A tyrosine on a loop marks the binding site on this target, a toxin from an unclassified Spirochaetota bacterium. The site also offers hydrophobic side chains on strands and charged ones on helices.

Target sequence: MNFDFNKEKNELIDKERGISFYQVIEIISEKGVLLDINHPNPEKFPNQKMFVIEIDHYTYCIPYVINNETYFLKTIYANRNFLYLLKEDANE

Starting minibinder, 89 residues long: DEEIEEIVEELEEMIEELIKQAKALVKILKKGGLSEEERRIILRILEYLYDSLDDLVYIIALLMGKPPYEYFTMYYAFIFAEILTEEDD

This is the structural model for those sequences.
């Protein structure tokens, strides 16, 4: 599994939010993702996908594309609309 | 039917306009040189735009008889991603 990202953008996100693509990759590798979603408009965005992960009891989205078997991570942002994935009534 | 389709089209036009506004504000943030107060105000406006976009997608889903809210939350997540990754794509 190969990950890549824009280094300048990583520095900006890390400085502004205290989260980096390196940390995201570590979380994905160790804990996995909550969701791995395809873009709902594949004709316009055929290679666009998104990871949803948990960081410190909050949900984050990581949009990405796959280029030549490399996962290129585009950004990291918090998204409250996925908090339902962390609800306790999700117990089996 | 035709009335619902017209309403949906108007809502989609509102979404496109909000995306343009959000992209413009994100570009201002990325250029830098703003005071902390200026940044805070722009981020607050972006929060309102994001909430509006989420609600518009949700209303469209209801009008079209589409899948549950979770499905259209995912669609909104890609709209937000488009706004944040508008560079050379």
């Amino acid at each position: 599994m190969n990950f890549d990202f824009n280094k300048e953008k990583n520095e900006l996100i890390d400085k502004e939010r205290g989260i980096s693509f390196y940390q995201v990759i570590e979380i994905i590798s160790e804990k996995g993702v909550l969701l791995d979603i395809n873009h709902p408009n594949p004709e316009k965005f055929p290679n666009q996908k998104m990871f949803v992960i948990e960081i410190d009891h909050y949900t984050y989205c990581i949009p990405y594309v796959i280029n030549n078997e490399t996962y290129f991570l585009k950004t990291i942002y918090a998204n409250r609309n996925f908090l339902y994935l962390l609800k306790e009534d999700a117990n089996e | 039917d035709e009335e619902i389709e017209e309403i949906v089209e108007e809502l989609e036009e509102m979404i496109e306009e909000l995306i343009k506004q959000a992209k413009a504000l994100v570009k201002i943030l990325k250029k830098g040189g703003l005071s902390e107060e200026e940044r805070r105000i722009i981020l607050r406006i972006l929060e309102y735009l994001y909430d509006s976009l989420d609600d518009l997608v949700y209303i469209i889903a209801l009008l079209m008889g589409k899948p549950p809210y979770e499905y259209f939350t995912m669609y909104y997540a890609f709209i937000f991603a488009e706004i944040l990754t508008e560079e050379d794509d």

That tyrosine is target Y77, and the starting binder meets it with its third helix. Each variant below makes a few swaps in the best design so far, and residues belong to the binder unless marked as the target's. All structures and effects on binding come from computer prediction, not laboratory measurement.

## Variant 1: G33K and F80H

G33 sits in a loop with no lasting target contact, while F80 on helix 3 rests against target Y77. Put simply, the two swaps are predicted to loosen the binder's grip, and both are dropped. No reliable bound structure emerges to show which is responsible.

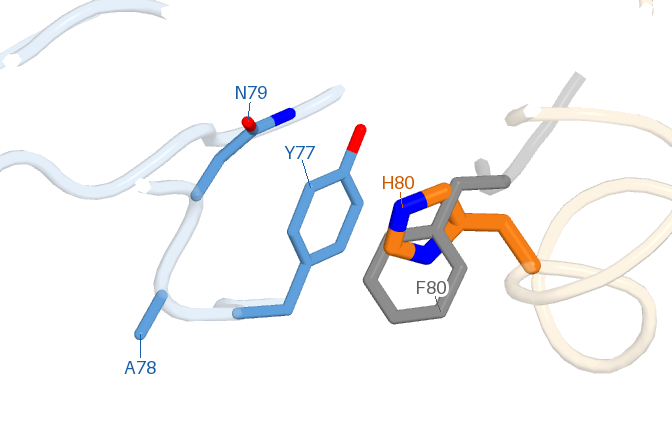
F80H beside target Y77, A78 and N79, with the old side chain gray, the new one orange and target residues blue. Only one of the repeated predictions is pictured each time, with dashes for its possible hydrogen bonds; the text counts only contacts that most of the models share.

## Variant 2: Y69T and A77M

Loop residue Y69 grazes target N81. A77 on helix 3 nestles against target M50 and F82 and makes a backbone hydrogen bond with target Y77. Following these swaps, predicted binding is weaker, and neither stays. The binder's placement becomes uncertain, perhaps because methionine needs more room than alanine leaves.

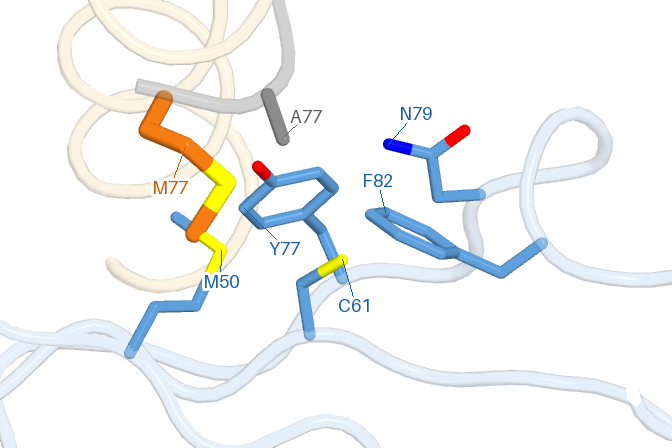
A77M laid onto the earlier pose, near target M50, Y77 and F82.

## Variant 3: F78D and D89E

F78 on helix 3 lies against two target stretches, I37 to P40 and Q48 to M50, while terminal D89 has no regular partner. Set against the starting design, this variant is a weaker predicted binder and is discarded. It finds no convincing pose, plausibly because aspartate puts a charge where a large nonpolar ring was sheltered.

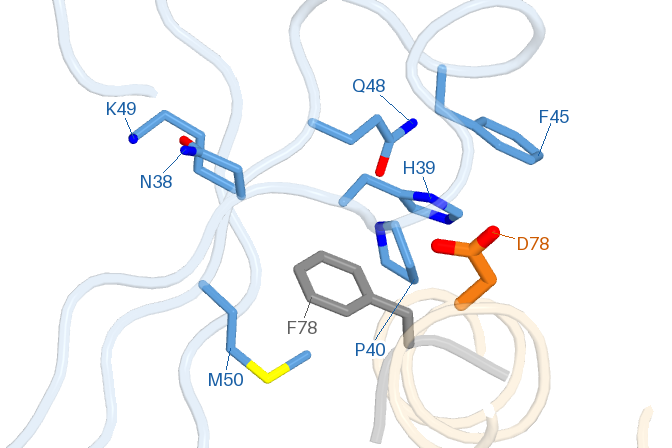
F78D laid onto the earlier pose, near target H39, P40 and M50.

## Variant 4: F78L, F80M and E87Q

Along helix 3, F78 covers the patch around target P40 and M50, F80 touches target Y77, and E87 brushes target K9. If these swaps go ahead, the starting design is expected to remain the better binder, so it stays. The variant cannot be placed reliably. Hydrophobic character alone may not replace the two rings, though the swaps cannot be separated.

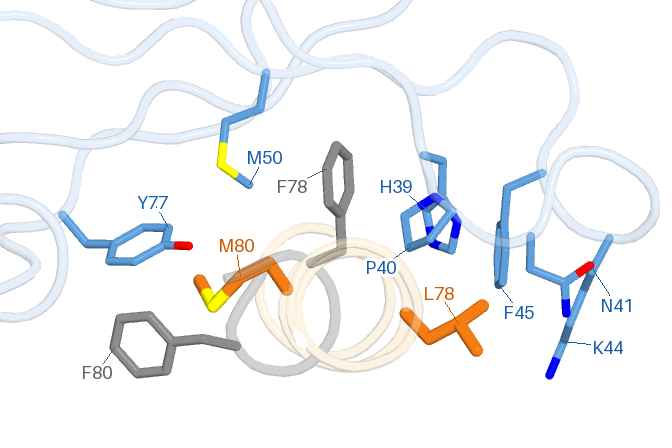
F78L and F80M with target H39, P40, M50 and Y77.

## Variant 5: Y71E, M74L and D88E

On helix 3, Y71 skims target P40, M74 leans on target I37, and D88 holds no steady contact. With these swaps, the modelled binder appears to bind more tightly, and all three are carried forward.

The pose shifts. E88 forms salt bridges with target K9 and R17, touches target L12 and hydrogen-bonds to target T75, suggesting that glutamate's extra carbon brings its charge within reach. Other changes may share the credit: L74 adds target F82, and D54 engages target R80 and N81. E71 has no stable partner.

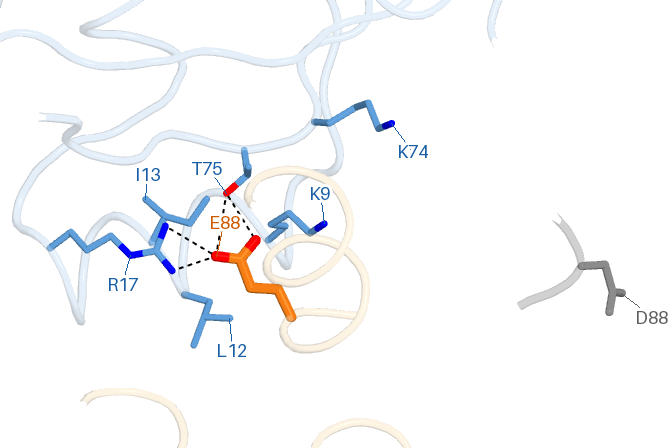
D88E near target K9, L12, R17 and T75, with the old binder laid onto the new pose.

## Variant 6: F80W and E88R

F80 lies on target Y77, and E88 pairs with target K9 and R17. In short, these swaps weaken predicted binding and are left behind. W80 still meets target Y77. R88 finds a salt bridge with target E16 but sits close to positively charged target R17, so repulsion and the loss of the earlier bridges are likely costs.

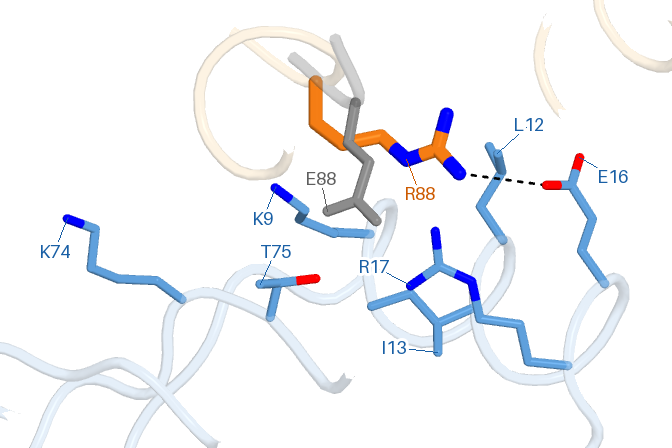
E88R among target K9, E16 and R17.

## Variant 7: P67G, A77L and F78Q

Loop residue P67 lightly touches target Y84, A77 fits against target M50 and F82, and F78 fills the neighboring patch. Following the swaps, computed binding is far weaker, and none is kept. No trustworthy pose remains. Crowding by leucine and loss of the aromatic ring are both plausible causes.

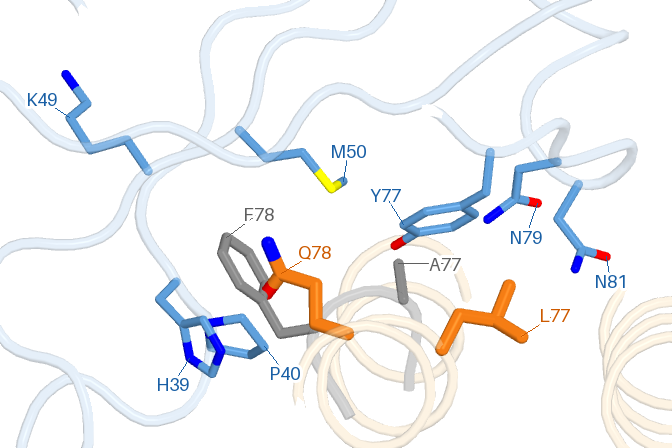
F78Q and A77L with target H39, P40, M50 and Y77.

## Variant 8: R39K and F80H

R39 on helix 2 makes no sustained target contact, and F80 rests on target Y77. Set against the best design so far, this variant is a far stronger predicted binder, and both swaps are adopted.

H80 keeps the tyrosine contact with a smaller, more polar ring, and K39 stays unengaged. T85 regains a contact with target K74, while D54 loses some of its own. These changes do not explain so large a gain. F80H also appeared in variant 1, so the accompanying swaps seem to matter.

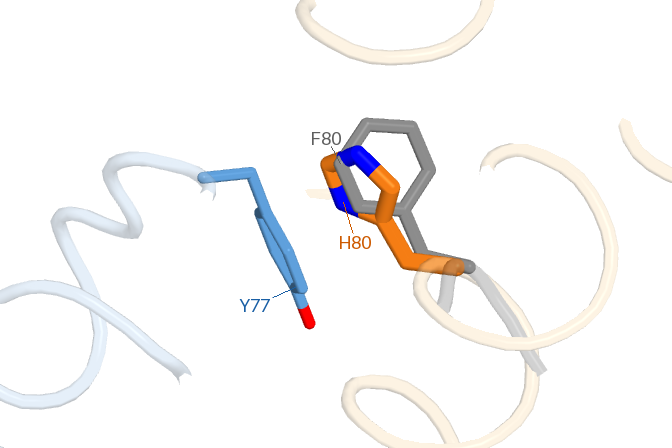
F80H beside target Y77.

## Variant 9: Y58M and D89S

Y58 on helix 2 makes a backbone hydrogen bond with target N81, and D89 just reaches target K9. With these swaps made, the best design so far is roughly matched in predicted binding, and it keeps its place. M58 preserves the bond and lies against target R80 and N81, while S89 lets go. Neither original side chain seems essential.

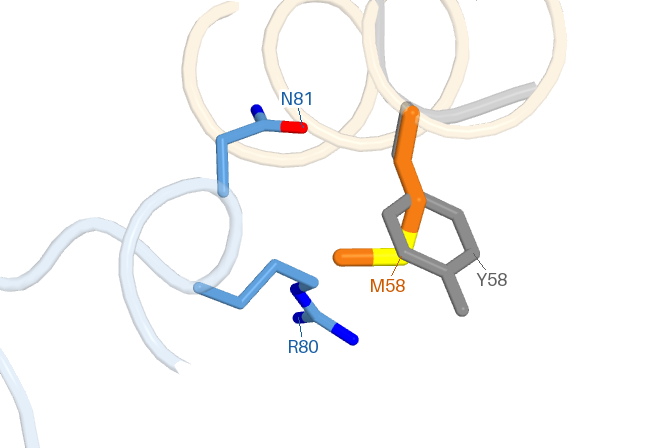
Y58M beside target R80 and N81.

## Variant 10: D54E and V57F

Both helix 2 residues meet target N81, D54 through a backbone hydrogen bond and V57 through packing. With the larger side chains, the binder appears to bind much less tightly in the prediction, so both are rejected. E54 trades its bond for a salt bridge with target R80, while F57 stays on target N81. The new bridge may not repay the lost bond or the added bulk.

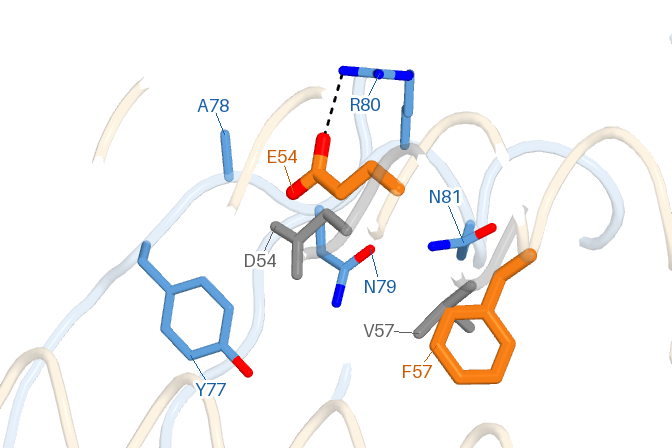
D54E and V57F with target N79, R80 and N81.

## Variant 11: D55E and H80F

D55 on helix 2 forms a salt bridge with target R80, and H80 touches target Y77. Put simply, this pair is predicted to make the binder stick far less tightly, and it is dropped. Both contacts survive, offering little explanation. Together with variant 8, the result suggests that histidine suits position 80 in this design, though neither variant isolates it.

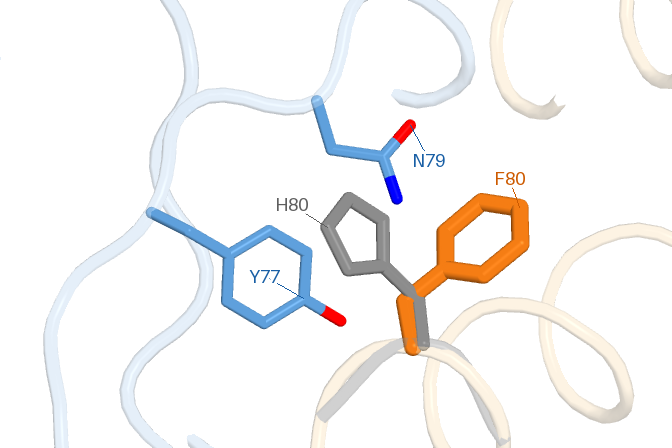
H80F beside target Y77 and N79.

## Variant 12: D54E and F78H

D54 hydrogen-bonds with target N81, while F78 spans target I37 to P40, K49 and M50. Following these swaps, modelled binding is much weaker, and neither is retained. H78 touches only target H39 and P40, and E54 again exchanges its bond for a bridge to target R80. The shrunken packing probably hurts, but D54E could contribute too.

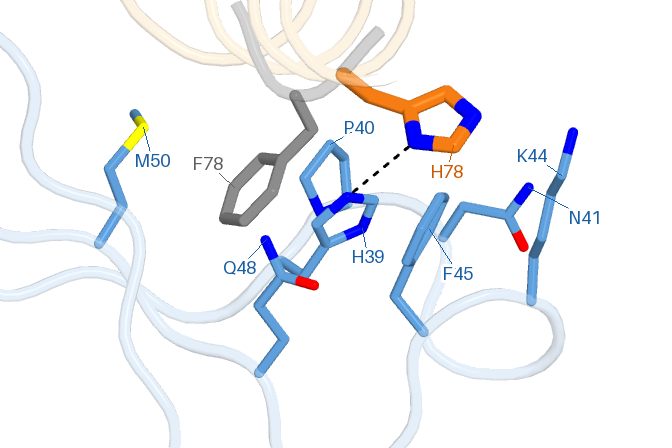
F78H with target H39, P40 and M50.

## Variant 13: I15A and L53V

Neither I15 on helix 1 nor L53 on helix 2 has a consistent target contact. Compared with the best design so far, the variant is a weaker predicted binder and is set aside. The new residues also stay off the target, so contacts give no explanation. Smaller side chains might loosen the binder's own helical packing.

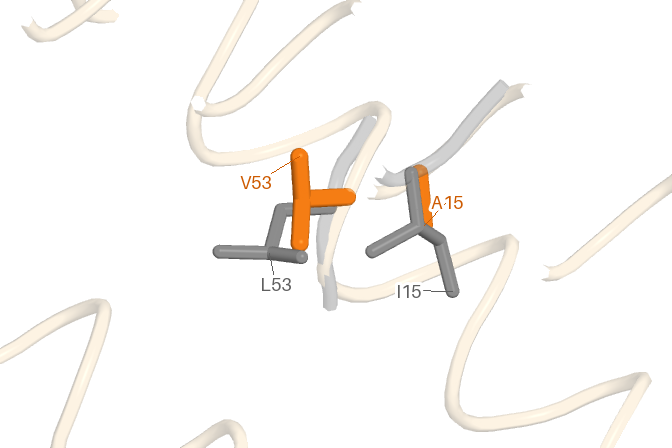
I15A and L53V, with no target residue close enough to draw.

## Variant 14: E71S and F78K

E71 on helix 3 grazes target P40, while F78 sits against that proline, target M50 and their neighbors. If these swaps go ahead, the best design so far is expected to be the better binder by a wide margin, so it stands. The variant has no dependable pose. A flexible, charged lysine is probably a poor substitute for the flat ring.

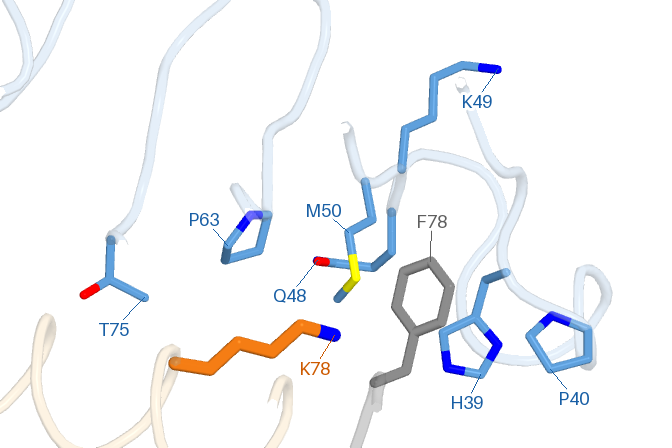
F78K laid onto the earlier pose, near target H39, P40, K49 and M50.

## Variant 15: H80Q and T85D

On helix 3, H80 contacts target Y77 and T85 contacts target K74. With these swaps, predicted binding appears far weaker, and both are discarded. The bound arrangement is unresolved. Losing the ring beside the tyrosine may matter, as may aspartate's poor fit within helices.

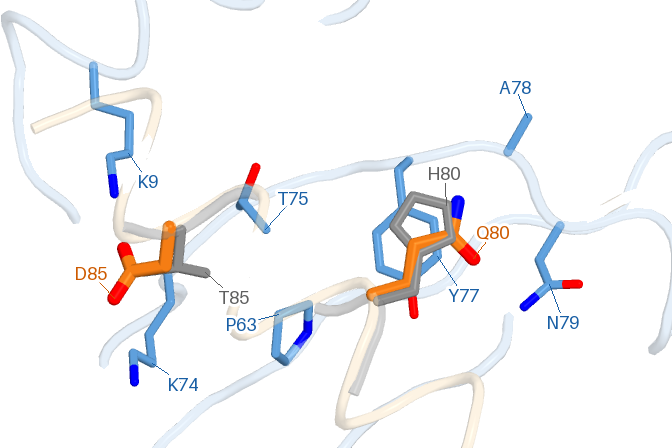
T85D and H80Q with target K9, K74, T75 and Y77.

## Variant 16: D55A and T85S

D55 pairs with the charge of target R80, and T85 leans on target K74. In plain terms, these swaps tighten predicted binding, and both are carried forward.

S85 hydrogen-bonds with target K9, including through the backbone. A55 hardly reaches target R80, but D51 takes over the salt bridge. A81 also picks up target Y77, and E88 adds target I13. The smaller serine may let helix 3 settle closer, although either swap could be responsible.

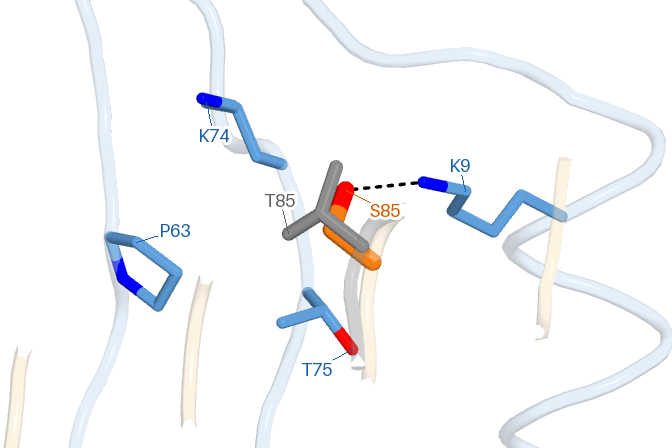
T85S with target K9, K74 and T75.

## Variant 17: D54G and L84I

D54 holds its backbone hydrogen bond with target N81, and L84 on helix 3 lies against target R17 and Y77. Following the swaps, the binder is predicted to bind far more weakly, and neither stays. G54 loses touch with the target, I84 keeps only target Y77, and D51, V57 and Y58 all lose contacts. Glycine may destabilize helix 2, while isoleucine's different branching may spoil the fit.

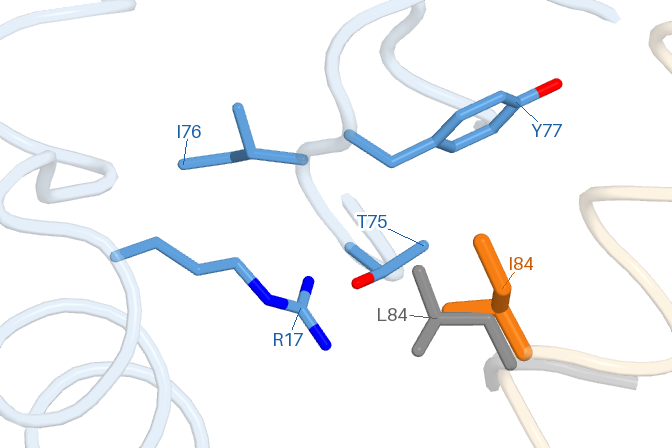
L84I with target R17, T75 and Y77.

## Variant 18: L43I, A81G and L84N

L43 on helix 2 has no persistent target partner. On helix 3, A81 touches target P63 and Y77, and L84 touches target R17 and Y77. Set against the best design so far, this variant is a much weaker predicted binder and is rejected. It has no reliable placement, possibly because glycine and asparagine remove nonpolar packing and weaken the helix.

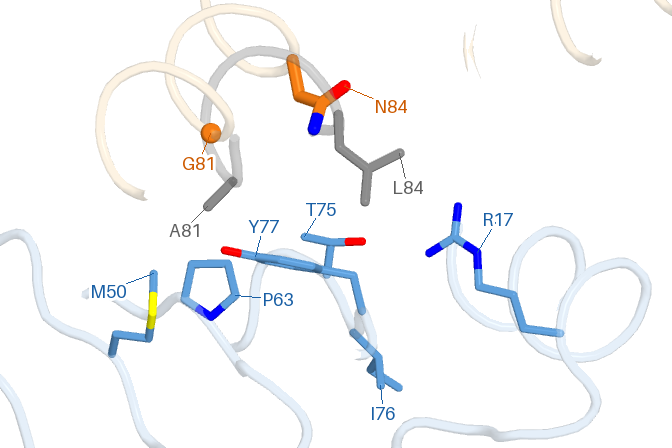
L84N and A81G laid onto the earlier pose, near target R17, P63 and Y77.

## The resulting design

Variant 16 is the best overall, with far stronger predicted binding than the start and a confidently modelled interface. It carries R39K, D55A, Y71E, M74L, F80H, T85S and D88E.

Final sequence: DEEIEEIVEELEEMIEELIKQAKALVKILKKGGLSEEEKRIILRILEYLYDSLDALVYIIALLMGKPPYEEFTLYYAFIHAEILSEEED

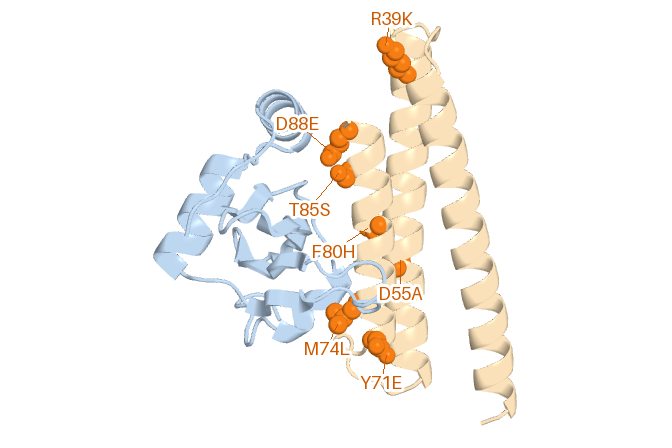
The final complex, with the target pale blue, the binder pale orange and side chains that differ from the start as orange spheres.

## What this target wants

The predictions favor an interface carried by helix 3, though every swap came with others, so single-position preferences are inferences. The most consistent is phenylalanine at binder position 78, against target I37 to P40 and Q48 to M50. Around it, they favor small alanines at 77 and 81, leucines at 74 and 84, and, in the later designs, histidine at 80 beside target Y77.

Polar contacts complete the modelled interface. Glutamate at binder position 88 reaches target K9 and R17, and serine at 85 hydrogen-bonds with target K9. On helix 2, aspartates at 51 and 54 meet target R80 and N81, respectively.

The predictions argue against replacing binder F78, enlarging A77, changing D54 or L84, putting a positive charge at 88, or trimming hydrophobic residues that may support the fold. A new salt bridge does not guarantee better predicted binding when existing packing or hydrogen bonds are lost along the way.